Client: Which surface of the target does the binder cover?

Consultant: The target is an acyl carrier protein from Streptomyces, and the nanobody lies across its N-terminal tail and neighbouring helices, where valines sit among polar and acidic side chains. All structures and outcomes here are computed, not measured.

Client: These are the sequences, each numbered sequentially, with no antibody numbering scheme.

Target: MSDTTRSADLRDVMGQVLGVDASELADDFGPNQVATWTSLKHLELVVSLEEVYGVSLTQQDVRAMRSVAAVREILAGHGVTA

Starting nanobody: QVQLVESGGGLVQAGGSLRLSCVVSGSNIRGQSIGWYRQAPGKQRELVAAIDSEGKTNYVDSVKGRFTISKDNAKKTVYLQMNSLKPEDTADYFCNLTFRTIVPLEVWGQGTQVTVSS

The predicted pose of the binder on its target:
């Protein structure tokens, strides 16, 4: 059986994509604080967020994804409390 | 947080019907595969039915013709209609979201007990 994960928090999603433990993802964490947040990883994050949360992110959204807090606000604008 | 909550379980006589509901919060239910699993005491959890983002359904052979999975995207709810219930259907029933992203992520509910008496 798969593990028994009962919820998925935004930090869990982002941590798995970025290769960073979820506990290290403070609200102000962004691309400038870790080498693994490359342009490729940014696009992978977009795809992952769209699937996990069932949203379609605009180019403006993608450019604005500069911190965990910004991602949370973008998702809220799409009706999702992450 | 993405979370799932099941309801609709209970005690029912053999031959009876139940409808299970799985309400999804923290996500819109599109682009995911959603499934119902069950686990009887002392047994491994098994897939019962699944519905993908395109609405295609898949069932384990033992429930074909008796169970129907469906979803309502507006209500963020997935249903399992269970007809012609048998004692062998007795189990905890769990819903599951599985994502097809680069990251293998899935989320489970707490489960709802279905007991079918003979």
């Amino acid at each position: 059986m798969s593990d028994t994960t009962r919820s998925a928090d935004l930090r869990d999603v982002m941590g798995q994509v970025l290769g960073v433990d979820a506990s290290e993802l403070a609200d102000d964490f962004g691309p400038n604080q870790v080498a693994t947040w490359t342009s490729l990883k940014h696009l992978e994050l977009v795809v992952s967020l769209e699937e996990v949360y069932g949203v379609s992110l605009t180019q403006q959204d993608v450019r604005a994804m500069r911190s965990v807090a910004a991602v949370r606000e973008i998702l809220a604008g799409h009706g999702v409390t992450a | 947080q993405v979370q799932l909550v099941e309801s609709g379980g209970g005690l029912v006589q053999a031959g009876g019907s139940l409808r299970l509901s799985c309400v999804v919060s923290g996500s819109n239910i599109r682009g995911q595969s959603i499934g119902w699993y069950r686990q009887a005491p002392g047994k491994q959890r098994e897939l019962v039915a699944a519905i993908d983002s395109e609405g295609k359904t898949n069932y384990v052979d033992s429930v074909k013709g008796r169970f129907t999975i469906s979803k309502d995207n507006a209500k963020k709810t997935v249903y399992l209609q269970m007809n012609s219930l048998k004692p062998e259907d007795t189990a905890d029933y769990f819903c599951n979201l599985t994502f097809r992203t680069i990251v293998p992520l899935e989320v489970w509910g707490q489960g709802t007990q279905v007991t079918v008496s003979s």

Where do they meet?

Consultant: The binder's CDR1 reaches the target's helix end around Glu51 to Gly54. CDR3 spans the helical face from Gln16 to Val52, and framework residues meet the tail from Thr5 to Ala8. Each design is compared with the incumbent, the best so far.

Client: What does glycine in place of Pro104 do in CDR3?

Consultant: It ranks better and becomes the incumbent. Proline only grazes the target's Gln16, and glycine makes no lasting contact. The binder's Thr101, however, gains hydrogen bonds to the target's Ser48 and Glu51, so a more flexible loop may let its neighbours settle.

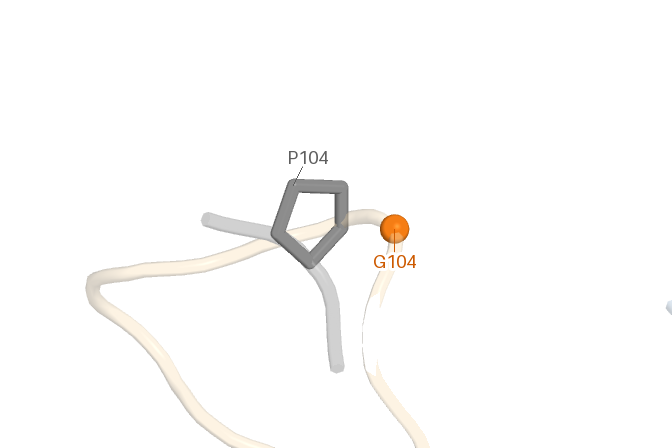
Glycine in place of Pro104, with no target residue near enough to draw; close-ups show old side chains gray, new ones orange and target residues blue. These views use one predicted model apiece and draw its polar contacts as dashes; the text goes by what most predictions agree on, which may be fewer bonds.

Client: And proline in place of Ile102?

Consultant: Predicted binding is greatly reduced. Isoleucine rests against the target's Val13, Gln16, Val17 and Ser48, while the variant has no reliable placement. Perhaps this version of the loop cannot accommodate proline's constrained backbone.

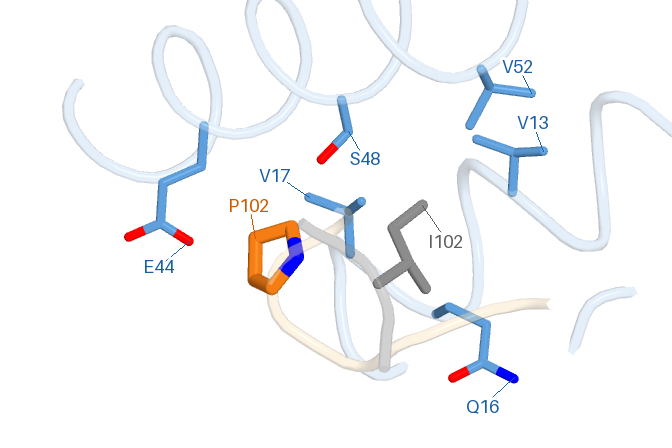
Proline in place of Ile102, overlaid on the incumbent's pose near target Val13, Gln16, Val17 and Ser48.

Client: What about tyrosine in place of Gln32, histidine in place of Arg100 and glutamate in place of Val107?

Consultant: That design ranks far worse, with no dependable pose. In the incumbent, Gln32 hydrogen-bonds to the target backbone at Glu51 and Val52, Arg100's backbone bonds to Glu51, and Val107 touches Ser7. No single mutation can be blamed.

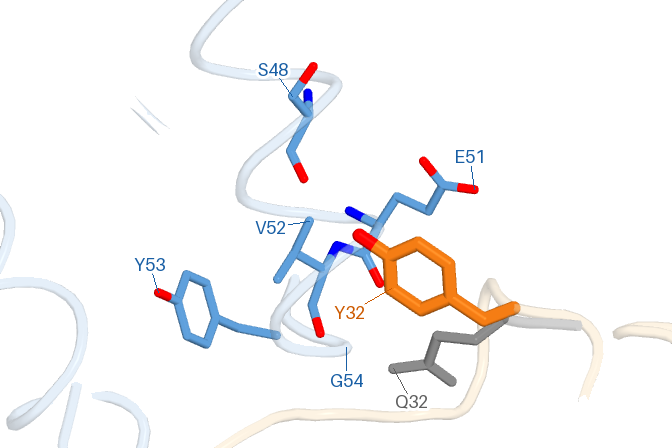
Tyrosine in place of Gln32, overlaid near target Glu51 and Val52.

Client: How does tyrosine in place of Gly31 fare in CDR1?

Consultant: Predicted binding is essentially unchanged, so the incumbent stays. Glycine hardly reaches the target's Glu51, whereas the ring lies against Glu50, Glu51 and Gly54. The added contact brings no clear benefit.

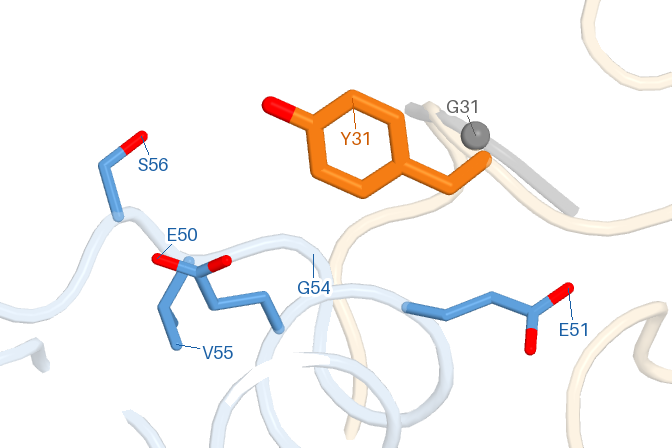
Tyrosine in place of Gly31, beside target Glu50, Glu51 and Gly54.

Client: Take tyrosine in place of Arg30, glycine in place of Ile102 and serine in place of Val107.

Consultant: The calculation strongly disfavors them and cannot place the binder with confidence. Arg30 touches the target's Gly54, and the other mutations strip nonpolar surface from contacts with the helices and tail, a plausible cost.

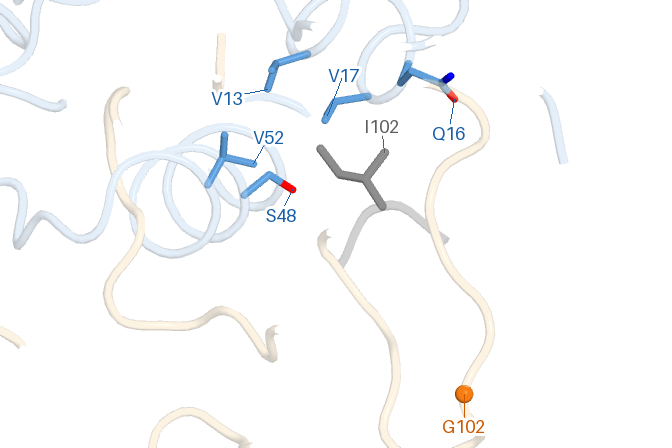
Glycine in place of Ile102, overlaid near target Val13, Gln16 and Val17.

Client: What of aspartate in place of Asn28, arginine in place of Thr101 and proline in place of Ile102?

Consultant: This design ranks better, and all three mutations carry forward. Position 28 shifts its backbone hydrogen bond from the target's Tyr53 to Val52. Arg101 gives up threonine's hydrogen bonds but lies along Val47, Ser48 and Glu51, while Pro102 keeps isoleucine's contacts. The binder's Arg100 gains a salt bridge to Glu51, and Val103 a backbone bond to Gln16. Since proline alone is disfavored, its effect apparently depends on the accompanying mutations.

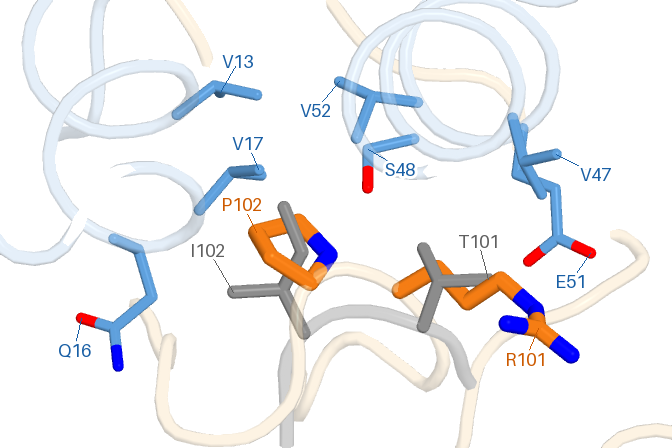
Proline in place of Ile102 and arginine in place of Thr101, near target Val13, Val17, Val47 and Glu51.

Client: On this background, what does tyrosine in place of Gly31 do?

Consultant: Predicted binding is greatly improved, making this the incumbent. Glycine has no stable contact here, while tyrosine leans on the target's Glu51. The ring might steady that glutamate's pairing with the binder's Arg100, absent in the earlier background, though the contacts alone do not explain so large a gain.

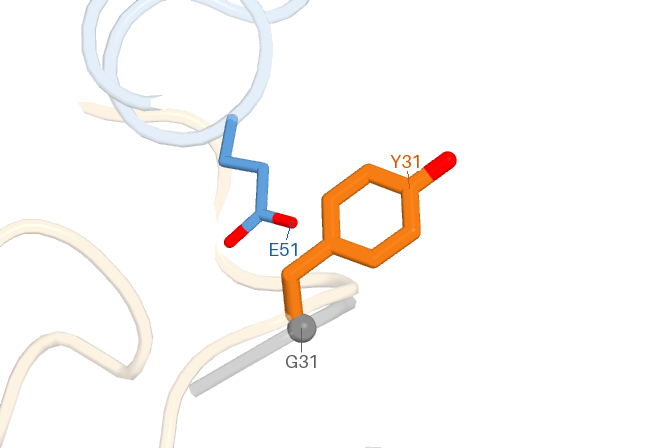
Tyrosine in place of Gly31, beside target Glu51.

Client: And lysine in place of Leu105 in CDR3?

Consultant: It is predicted to be very harmful. Leucine sits against the target's Asp12 and Val13, and with lysine the pose becomes uncertain. Pairing with the aspartate is conceivable, but leucine's compact nonpolar shape seems to matter more.

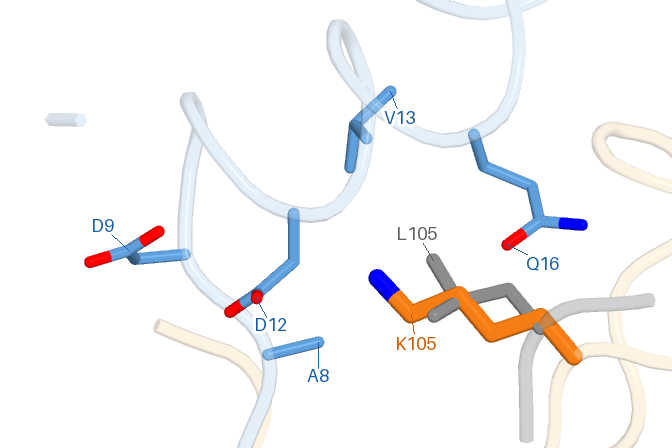
Lysine in place of Leu105, overlaid near target Asp12 and Val13.

Client: How about asparagine in place of Asp28, isoleucine in place of Pro102 and isoleucine in place of Val103?

Consultant: Together they rank far worse. Asn28 returns its backbone bond to the target's Tyr53, Ile102 trades Val13 for Ser48, and position 103 loses its bond to Gln16. The salt bridge from the binder's Arg100 also disappears, which may contribute.

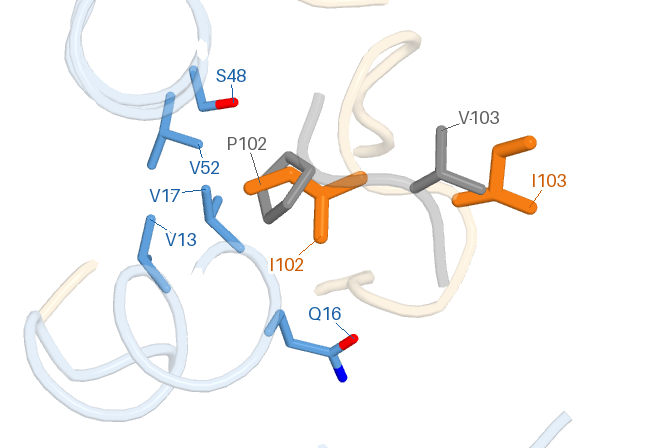
Isoleucine in place of both Pro102 and Val103, near target Val13, Gln16 and Val17.

Client: Consider proline in place of Ser27, glycine in place of Asp28 and phenylalanine in place of Val107.

Consultant: Predicted binding is sharply reduced, and no trustworthy pose emerges. Ser27 and Asp28 both hydrogen-bond to the target's Val52 backbone, and Val107 meets Arg6 and Ser7. The lost hydroxyl, altered loop geometry or bulky ring could each be responsible.

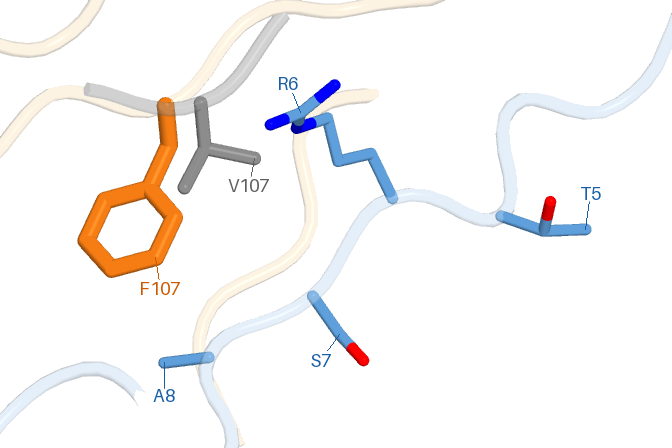
Phenylalanine in place of Val107, near target Arg6 and Ser7.

Client: What happens with phenylalanine in place of Gly26, tryptophan in place of Tyr31 and proline in place of Leu105?

Consultant: They are heavily disfavored by the calculation, leaving the binder's position unresolved. Gly26 only skims the target's Val52 and Tyr53, but the other mutations replace side chains resting on Glu51, Asp12 and Val13. Their effects cannot be separated.

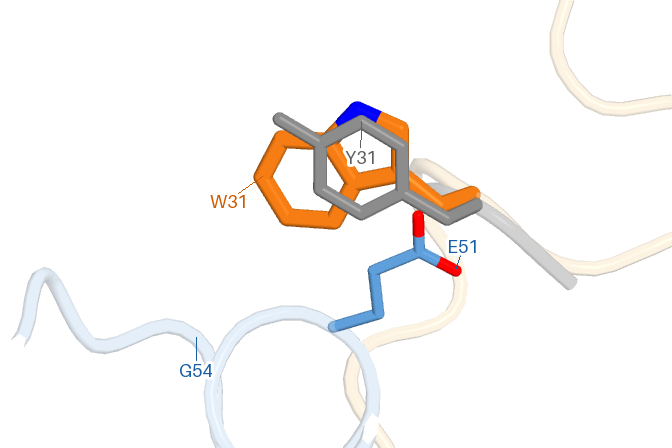
Tryptophan in place of Tyr31, overlaid near target Glu51 and Gly54.

Client: And isoleucine in place of Pro102 by itself?

Consultant: It ranks worse. Isoleucine keeps the target's Gln16 and Val17 but exchanges Val13 for Ser48, which the binder's Arg101 stops touching. Proline seems the better fit in this version of the loop.

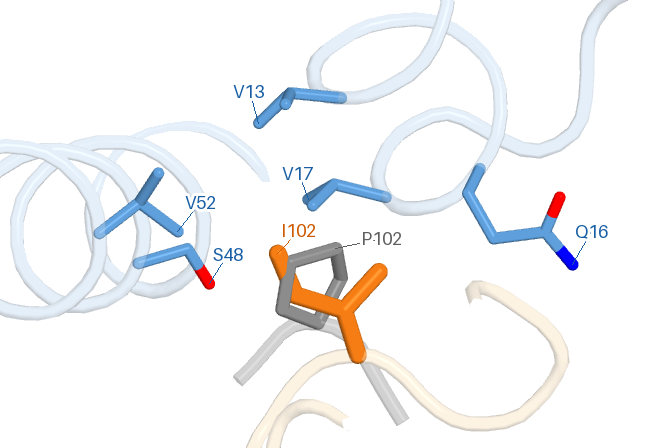
Isoleucine in place of Pro102, near target Val13, Gln16, Val17 and Ser48.

Client: What about serine in place of Val107 alone?

Consultant: The mutation is predicted to be very harmful. Valine nestles against the target's Arg6 and Ser7, whereas serine yields no convincing pose. A modest, branched nonpolar side chain probably helps seat the tail.

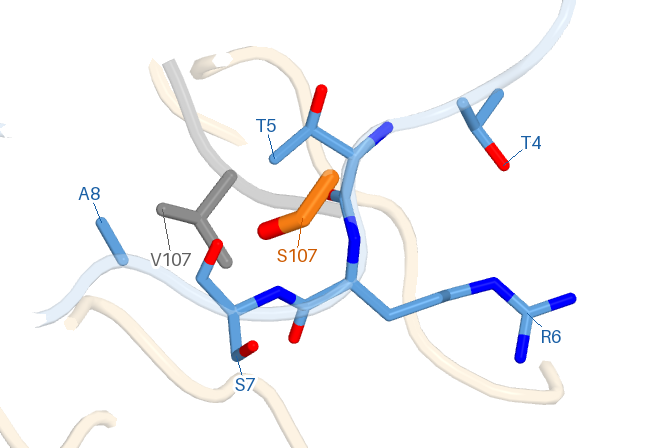
Serine in place of Val107, overlaid near target Arg6 and Ser7.

Client: Suppose we have leucine in place of each of Ser27, Arg101 and Val103.

Consultant: The design ranks far worse, without a reliable placement. It removes the hydroxyl that bonds to the target's Val52 and the positive charge near Glu51, and enlarges the residue whose backbone holds Gln16. Any of these could matter.

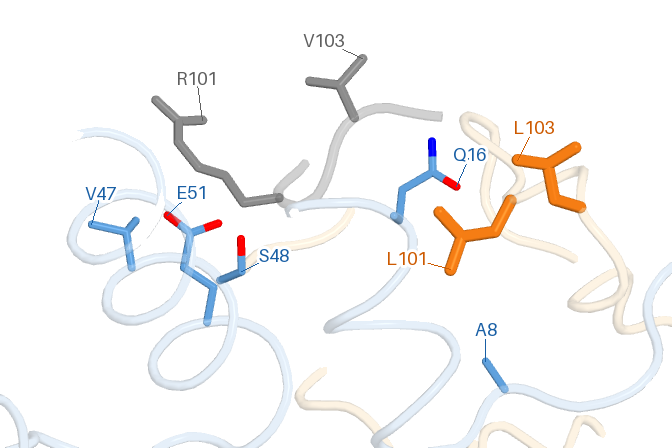
Leucine in place of both Arg101 and Val103, overlaid near target Gln16, Val47 and Glu51.

Client: How do proline in place of Gly26, asparagine in place of Arg101 and phenylalanine in place of Leu105 fare?

Consultant: Predicted binding is much reduced. Pro26 now rests on the target's Tyr53, Asn101 adds hydrogen bonds to Glu51, and Phe105 extends leucine's reach to Ala8 and Gln16. Yet the binder's Asp28 loses Val52 and Gly54, and Tyr31 leaves Glu51, suggesting that CDR1's loosened hold outweighs the gains.

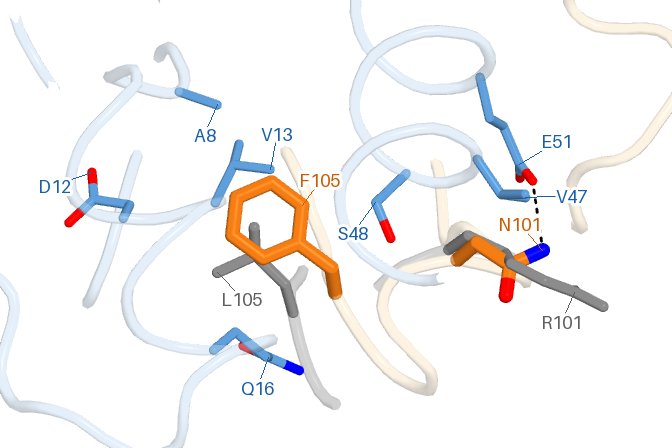
Phenylalanine in place of Leu105 and asparagine in place of Arg101, near target Asp12, Val13 and Glu51.

Client: And valine in place of Gly26, tyrosine in place of Arg100 and glutamine in place of Val103?

Consultant: The calculation strongly disfavors the set and settles on no clear pose. Gly26 has little contact to lose, and Val103 holds the target's Gln16 through its backbone. Tyrosine cannot replace Arg100's salt bridge to Glu51, a plausible but unisolated cause.

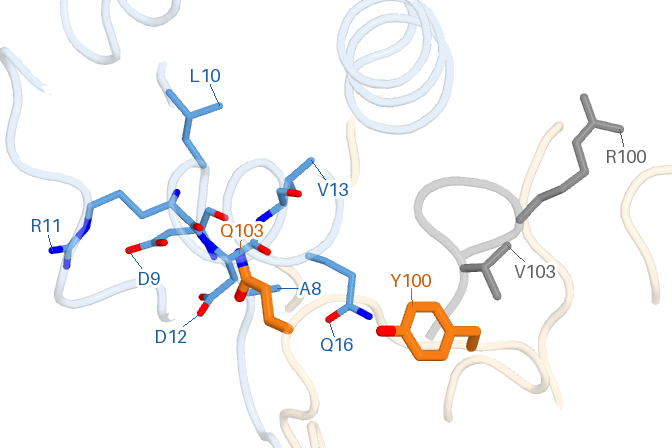
Tyrosine in place of Arg100 and glutamine in place of Val103, overlaid near target Asp12, Val13 and Gln16.

Client: Which design is best overall?

Consultant: The one carrying Asp28, Tyr31, Arg101, Pro102 and Gly104. It ranks far better than the start, with a confidently predicted interface.

Its sequence: QVQLVESGGGLVQAGGSLRLSCVVSGSDIRYQSIGWYRQAPGKQRELVAAIDSEGKTNYVDSVKGRFTISKDNAKKTVYLQMNSLKPEDTADYFCNLTFRRPVGLEVWGQGTQVTVSS

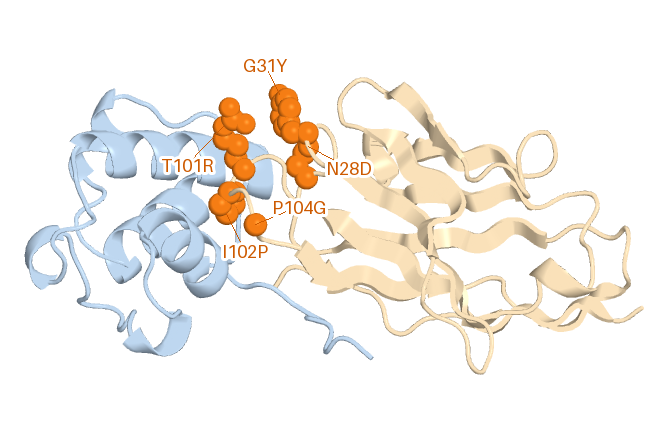
The final complex, with the target pale blue, the binder pale orange and side chains that differ from the start as orange spheres.

Client: So what does this target want from a binder?

Consultant: Around the target's Glu51, the predictions favor Tyr31's ring and arginines at binder positions 100 and 101, with Ser27, Asp28 and Gln32 hydrogen-bonding to the backbone at that helix end. Across the target's Asp12 to Val17, they favor compact nonpolar side chains, Pro102 and Leu105, with flexible Gly104 between them. The tail suits Val107 and framework backbone bonds.

They disfavor lysine at 105, serine at 107, and proline at 102 without its accompanying mutations. Extra contact alone is no guarantee, and the value of Tyr31 and Pro102 depends on the residues around them.